Client: The target is a bacterial toxin with this sequence: MAIEFTDSAGKHGFTREDAIHAMQTPEVFTPHFDHSRTSGPDVAAWVGPARGGRTIEVFATLVPPDTVTVFHCMDVRATTIAKLNGERA

The starting binder is a nanobody: EVQLVESGGGVVQPGGSLRLSCAASGFTVSDYSMYWYRQAAGIERELIASIFINGRISYVDSVKGRFTISRDNSENTMYLQMNSLRAEDTGLYYCAAWVPPNPSNPDDLYFYWGQGTLVTVSS

Predicted structure:
């Protein structure tokens, strides 16, 4: 099953290959990053290196059995790091 | 051809242990990120454990401290050691991986699943 990559995921100049590299070699990963709506699947988050070495954040839905959809990929933000580390309780 | 085959499921009493295996073919288990999911009746599959190329491991809170993911390259197999099993751990357990079907096109990754192995924790 191919990984889907939305138009919005490409808006910050990172490629499908950049996102995949970070997802395969993450510095940080959580399968439960955002629970803002109960009607949709959980958002998973990776922080890791793009192909060029820049640290990026990648958000995807991991909807078994068939679909992984990457909808967000950009340079990592401090707010994302804080959420992943639990620094703001 | 990429294939994943789970085994090791069975019936176990609460507090017991099982070791699940995910035998892989068509790729080397340490070269790609691999995952364990589970599905209870009437519930969506949930990711429970991940092991990444760089050796990082992630677990969901409900299994931390009880389950251990590992890989063995000599057997080309991923494992899930499940200890302190509870009734709520009952379900069908799947392994999964992101793997290129053709190694010559390594950026063309597909998400593969096994057929699942059933774990029943008797109440």
């Amino acid at each position: 099953m191919a990984i889907e990559f939305t138009d919005s995921a490409g808006k910050h100049g990172f490629t499908r290959e950049d996102a995949i590299h970070a997802m395969q070699t993450p510095e940080v990963f959580t399968p439960h990053f955002d629970h803002s709506r109960t009607s949709g699947p959980d958002v998973a988050a990776w922080v890791g290196p793009a192909r060029g070495g820049r640290t990026i954040e990648v958000f995807a839905t991991l909807v078994p059995p068939d679909t992984v959809t990457v909808f967000h990929c950009m340079d990592v933000r401090a707010t994302t790091i804080a959420k992943l580390n639990g620094e703001r309780a | 051809e990429v294939q994943l085959v789970e085994s090791g499921g069975g019936v176990v009493q609460p507090g017991g242990s099982l070791r699940l295996s995910c035998a892989a073919s068509g790729f080397t288990v340490s070269d790609y990120s691999m995952y364990w999911y589970r599905q209870a009746a009437g519930i969506e599959r949930e990711l429970i454990a991940s092991i990444f190329i760089n050796g990082r491991i992630s677990y969901v809170d409900s299994v931390k401290g009880r389950f251990t993911i590992s890989r063995d390259n000599s057997e080309n197999t991923m494992y899930l050691q499940m200890n302190s099993l509870r009734a709520e751990d009952t379900g069908l357990y799947y392994c999964a991986a992101w793997v290129p079907p053709n190694p010559s096109n390594p950026d063309d990754l597909y998400f593969y699943w096994g057929q699942g192995t059933l774990v029943t924790v008797s109440s």

How does it sit?

Consultant: The complexes are computer models, and all outcomes are predicted from them rather than measured. Numbering runs sequentially along each chain, without an antibody scheme.

The binder's Ser33 in CDR1 and Ile53 in CDR2 hydrogen-bond to target Gln24, while its Phe52 rests against target Pro26 and Phe29. CDR3 covers the target's N-terminus and the helix bearing Glu17 and Ile20, and the framework meets target Phe29, Pro31 and Pro64.

Client: What about replacing the binder's tyrosine 32 with histidine and tyrosine 110 with phenylalanine?

Consultant: The pair is predicted to be tolerated, so the start remains the reference, meaning the best design so far. Either residue at 32 only grazes target Gln24. Phe110 loosens contact with target Met1 and Ala2, and some framework packing disappears, at no evident cost.

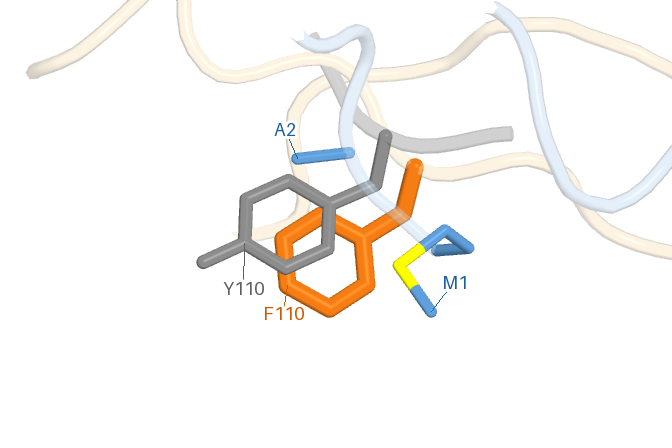
Tyrosine 110 to phenylalanine beside target Met1 and Ala2, with the old side chain gray, the new orange and target residues blue. In every panel, a dashed line is a polar contact in that particular model; a bond that most other predictions lack is treated as absent in the text.

Client: And aspartate 107 to tryptophan, in CDR3?

Consultant: This candidate ranks lower. Asp107 sits near the like-charged target Glu17 but forms a salt bridge with target Arg51. Losing that may matter, though the candidate cannot be placed reliably.

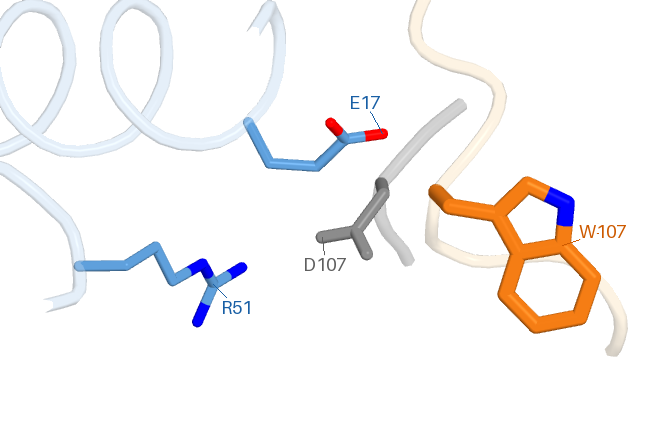
Aspartate 107 to tryptophan, overlaid on the reference pose near target Glu17 and Arg51.

Client: Arginine 56 to valine, in CDR2?

Consultant: It comes out ahead in the prediction and becomes the reference. Arg56 hydrogen-bonds to the backbone of target Pro26 and Glu27, which valine merely brushes. Binder Ser50 gains contact with target Phe29, but the contacts do not readily explain the improvement.

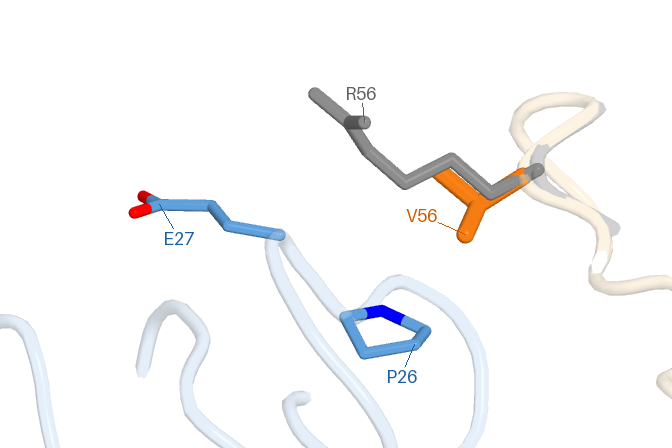
Arginine 56 to valine beside target Pro26 and Glu27.

Client: Serine 50 to tyrosine, with tyrosine 110 to isoleucine?

Consultant: Together they rank far lower. Tyr50 still meets target Phe29, while Ile110 loses target Ala2 and scarcely reaches Met1. Either bulk at 50 or lost packing at 110 could be responsible.

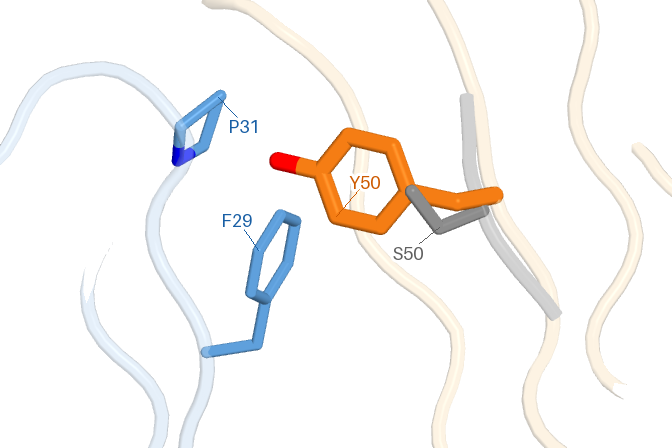
Serine 50 to tyrosine beside target Phe29 and Pro31.

Client: What of serine 50 to tyrosine, phenylalanine 52 to threonine, isoleucine 53 to threonine and leucine 109 to alanine?

Consultant: They are predicted to be very damaging, and no dependable pose emerges. Three side chains that touch target Gln24 shrink at once, plausibly stripping away packing, but none can be blamed individually.

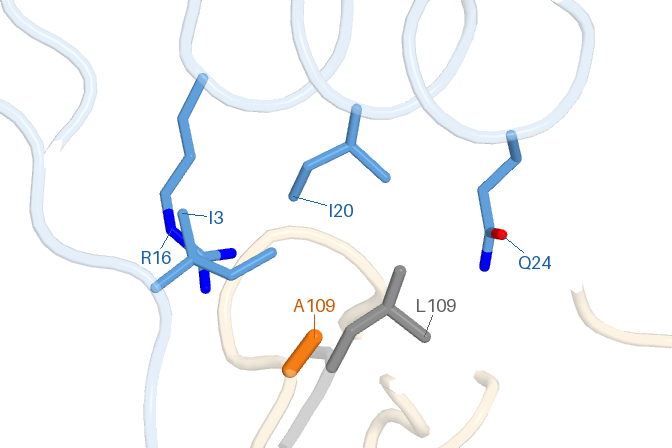
Leucine 109 to alanine, overlaid on the reference pose near target Ile3, Ile20 and Gln24.

Client: Serine 33 to arginine?

Consultant: That falls far behind in the prediction. Serine hydrogen-bonds to target Gln24 through both backbone and side chain. Arginine may be too long for this spot, although its placement is uncertain.

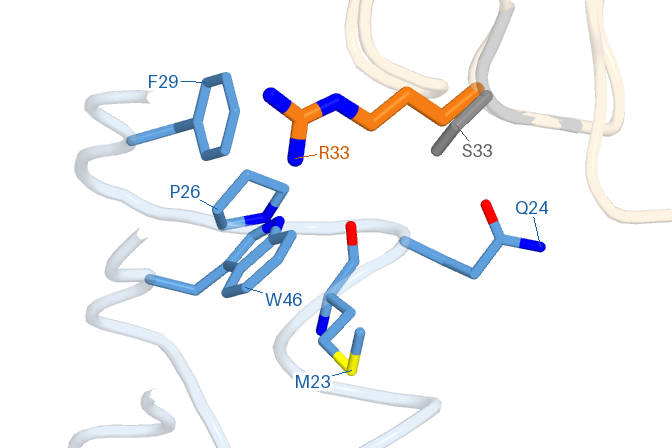
Serine 33 to arginine, overlaid on the reference pose near target Met23, Gln24 and Pro26.

Client: Serine 58 to asparagine, with aspartate 107 to tryptophan?

Consultant: This pair is predicted to be advantageous, and both enter the reference. Asn58 keeps the packing against target Phe29 and adds a hydrogen bond to its backbone. Trp107 trades the salt bridge and a likely charge repulsion for broad contact with target Glu17, Ile20, His21 and Arg51. Alone in the starting design, the same tryptophan ranks lower, so its effect may depend on Asn58 or Val56.

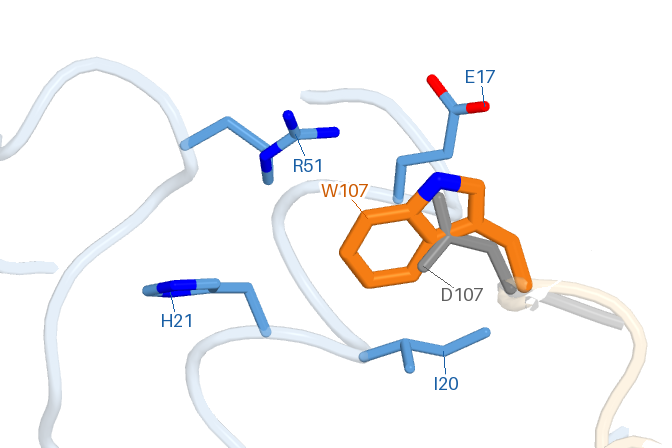
Aspartate 107 to tryptophan among target Glu17, Ile20, His21 and Arg51.

Client: Serine 33 to threonine, phenylalanine 52 to valine, asparagine 58 to tyrosine and leucine 109 to isoleucine?

Consultant: The candidate ranks much lower, with no trustworthy pose. It removes the Phe52 ring and Asn58 amide, both partners of target Phe29, which may contribute.

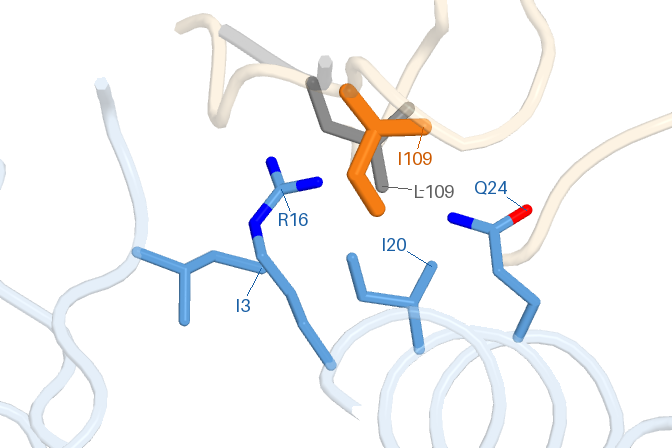
Leucine 109 to isoleucine near target Ile3, Ile20 and Gln24.

Client: How about serine 50 to phenylalanine, phenylalanine 52 to glycine, isoleucine 53 to tyrosine and tryptophan 98 to leucine?

Consultant: The prediction puts them far behind and leaves the pose unresolved. Glycine has no side chain to lay against target Pro26 and Phe29, and it may loosen CDR2, though the other replacements could also matter.

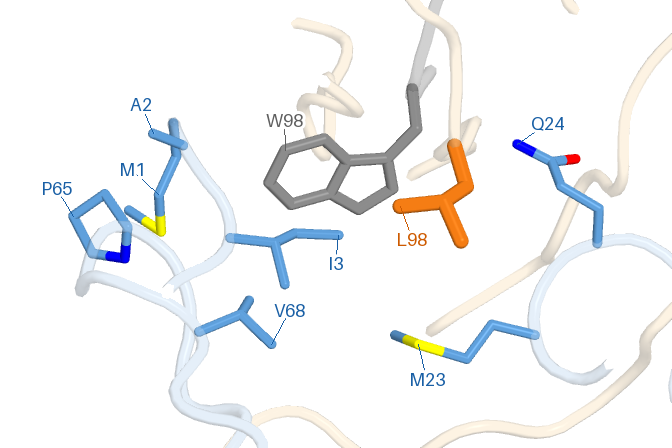
Tryptophan 98 to leucine near target Ile3, Gln24 and Val68.

Client: Isoleucine 53 to alanine, with phenylalanine 111 to leucine?

Consultant: They rank about level with the reference, which stays. Ala53 loses side-chain packing, but positions 53 and 111 keep their hydrogen bonds to target Gln24 and Met1, respectively. These join backbone to backbone, which probably explains why the side chains can vary.

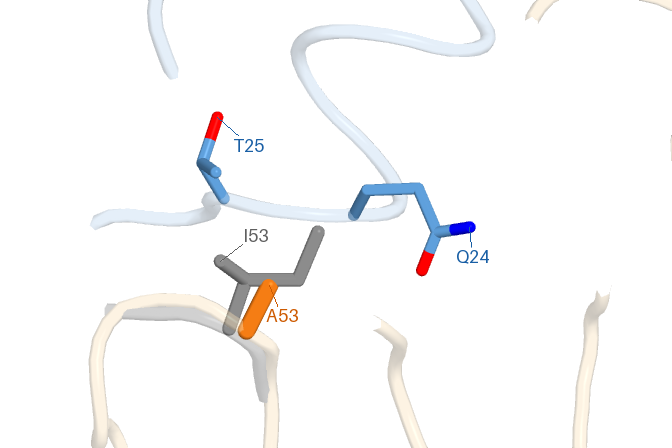
Isoleucine 53 to alanine beside target Gln24 and Thr25.

Client: Serine 33 to alanine, isoleucine 53 to alanine, tryptophan 98 to leucine and phenylalanine 111 to leucine?

Consultant: The set is predicted to be tolerated, leaving the reference unchanged. Ala33 loses the hydroxyl's bond to target Gln24 but keeps the backbone one. New backbone bonds, from binder Leu98 to target Gln24 and binder Leu109 to target Ile3, may offset the lost contacts.

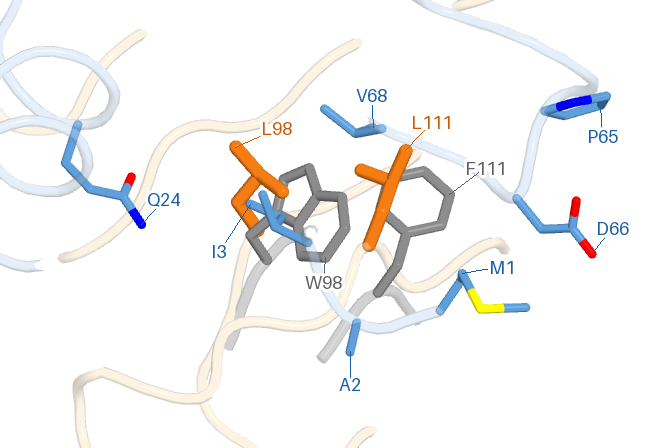
Tryptophan 98 to leucine and phenylalanine 111 to leucine near target Met1, Ile3 and Gln24.

Client: Phenylalanine 52 to tyrosine?

Consultant: It is predicted to be severely damaging. Phe52 nestles against target Gln24, Pro26 and Phe29, and tyrosine adds only a hydroxyl. No reliable pose shows why, but the site may lack room or a partner for that polar group.

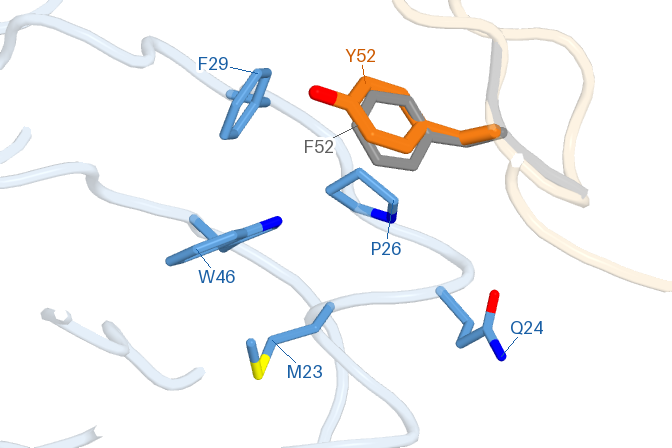
Phenylalanine 52 to tyrosine, overlaid on the reference pose near target Gln24, Pro26 and Phe29.

Client: Phenylalanine 52 to serine, with asparagine 54 to methionine?

Consultant: This ranks far lower and has no convincing placement. Serine lacks the ring, and methionine cannot reproduce asparagine's side-chain hydrogen bonds to the backbone of target Thr25 and Pro26. Either loss might suffice.

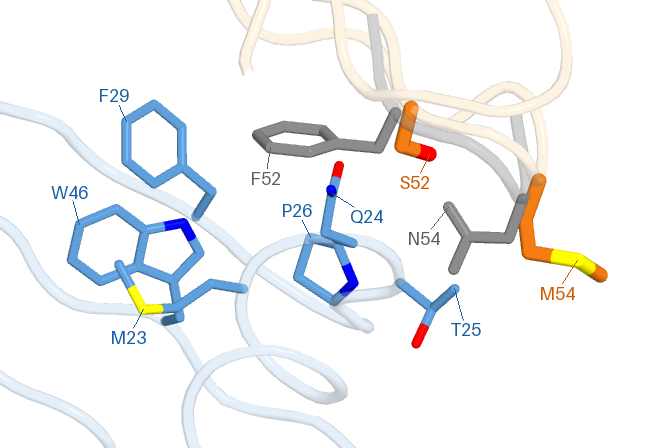
Phenylalanine 52 to serine and asparagine 54 to methionine, overlaid on the reference pose near target Thr25, Pro26 and Phe29.

Client: Isoleucine 53 to valine, tryptophan 98 to leucine, leucine 109 to methionine and phenylalanine 111 to leucine?

Consultant: The candidate ranks higher, and all four carry forward. Val53 preserves packing against target Gln24 and Thr25, Leu98 gains a backbone bond to that glutamine, and Leu111 keeps its bond to target Met1. Met109 pairs its backbone with target Ile3 while still touching target Ile20 and Gln24. Flexible methionine may help CDR3 settle, but the credit belongs to the set.

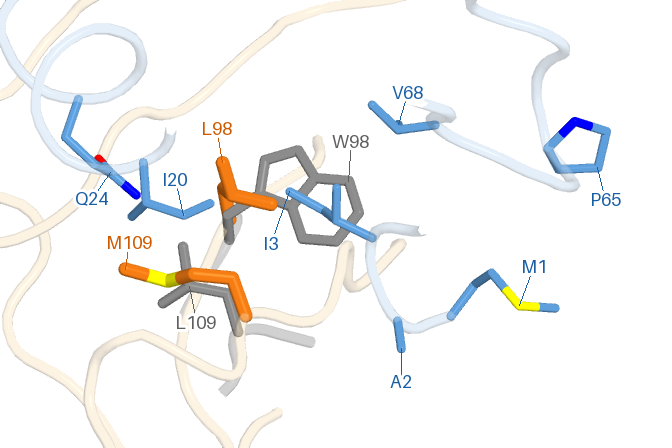
Leucine 109 to methionine and tryptophan 98 to leucine near target Ile3, Ile20 and Gln24.

Client: Tyrosine 110 to tryptophan?

Consultant: Tryptophan comes out ahead in the prediction and joins the reference. It meets target Met1 and Ala2 as tyrosine does, and its larger ring may cover them better, even though binder Leu98 loses contact with target Ile3.

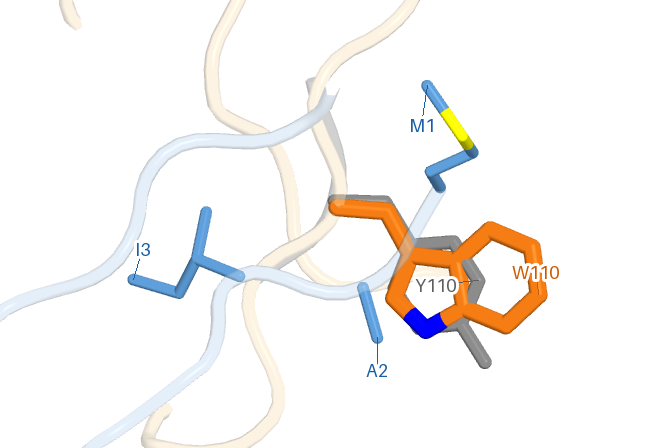
Tyrosine 110 to tryptophan beside target Met1, Ala2 and Ile3.

Client: Serine 33 to aspartate, valine 53 to isoleucine, asparagine 54 to aspartate and leucine 111 to tyrosine?

Consultant: These rank much lower, and the pose is uncertain. Aspartate side chains cannot ordinarily donate hydrogen bonds, and burying their charges near target Gln24 and Thr25 could be costly.

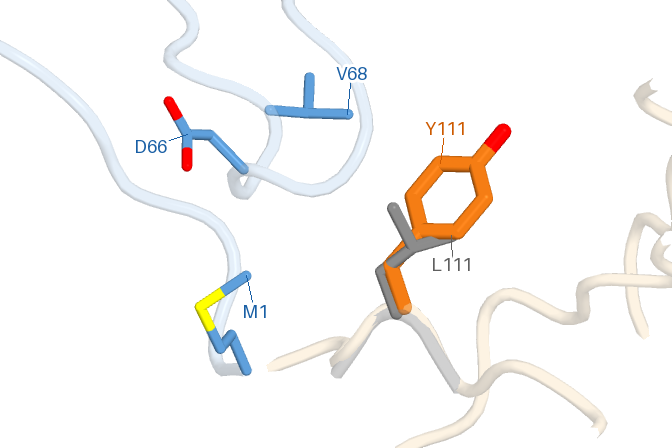
Leucine 111 to tyrosine, overlaid on the reference pose near target Met1, Asp66 and Val68.

Client: Serine 33 to threonine, leucine 98 to phenylalanine, proline 106 to serine and aspartate 108 to leucine?

Consultant: They come out far behind in the prediction. Yet Thr33 still bonds to target Gln24, Phe98 gains packing against target Ile3 and Val68, and positions 106 and 108 hardly engage the target. Binder Ser50 and Met109 lose some packing, but contacts explain little here. An altered CDR3 shape is one possibility.

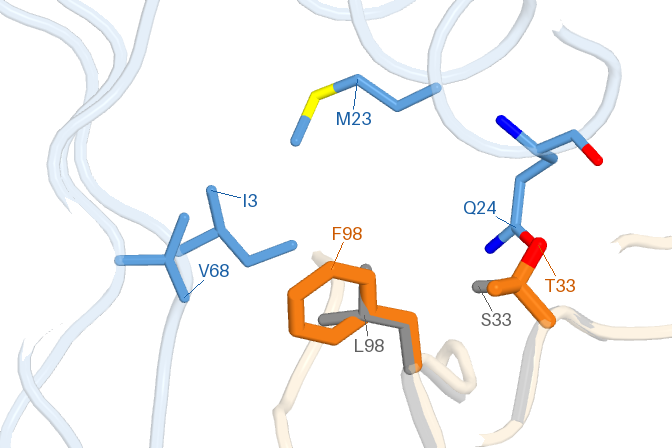
Leucine 98 to phenylalanine and serine 33 to threonine near target Ile3, Gln24 and Val68.

Client: Which design ranks highest overall?

Consultant: The one with Val53, Val56, Asn58, Leu98, Trp107, Met109, Trp110 and Leu111. It ranks far above the start, with a confidently predicted interface. Its sequence is: EVQLVESGGGVVQPGGSLRLSCAASGFTVSDYSMYWYRQAAGIERELIASIFVNGVINYVDSVKGRFTISRDNSENTMYLQMNSLRAEDTGLYYCAALVPPNPSNPWDMWLYWGQGTLVTVSS

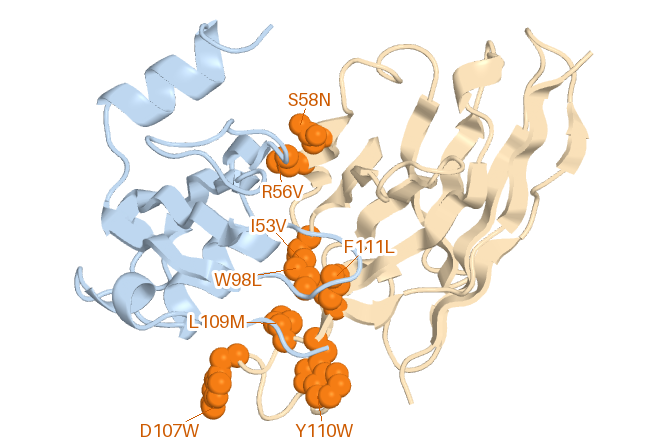
The whole final complex, with the target pale blue, the binder pale orange and side chains that differ from the start as orange spheres.

Client: What does this target want from a binder?

Consultant: Around target Gln24 to Phe29, the predictions favor a binder with a small residue at 33, phenylalanine at 52, and hydrogen-bonding asparagines at 54 and 58. Valine suits 53 and outranks arginine at 56. Along the target's N-terminus, they favor backbone pairing through binder Met109 and Leu111, with a large aromatic at 110. Leu98 and Trp107, like the replacements at 53, 58, 109 and 111, have support only in combination.

The clearest things to avoid are arginine at 33 and tyrosine at 52. Every other candidate that replaces Phe52, or puts an aromatic at 50 or threonine or aspartate at 33, also ranks far lower, though always alongside other replacements.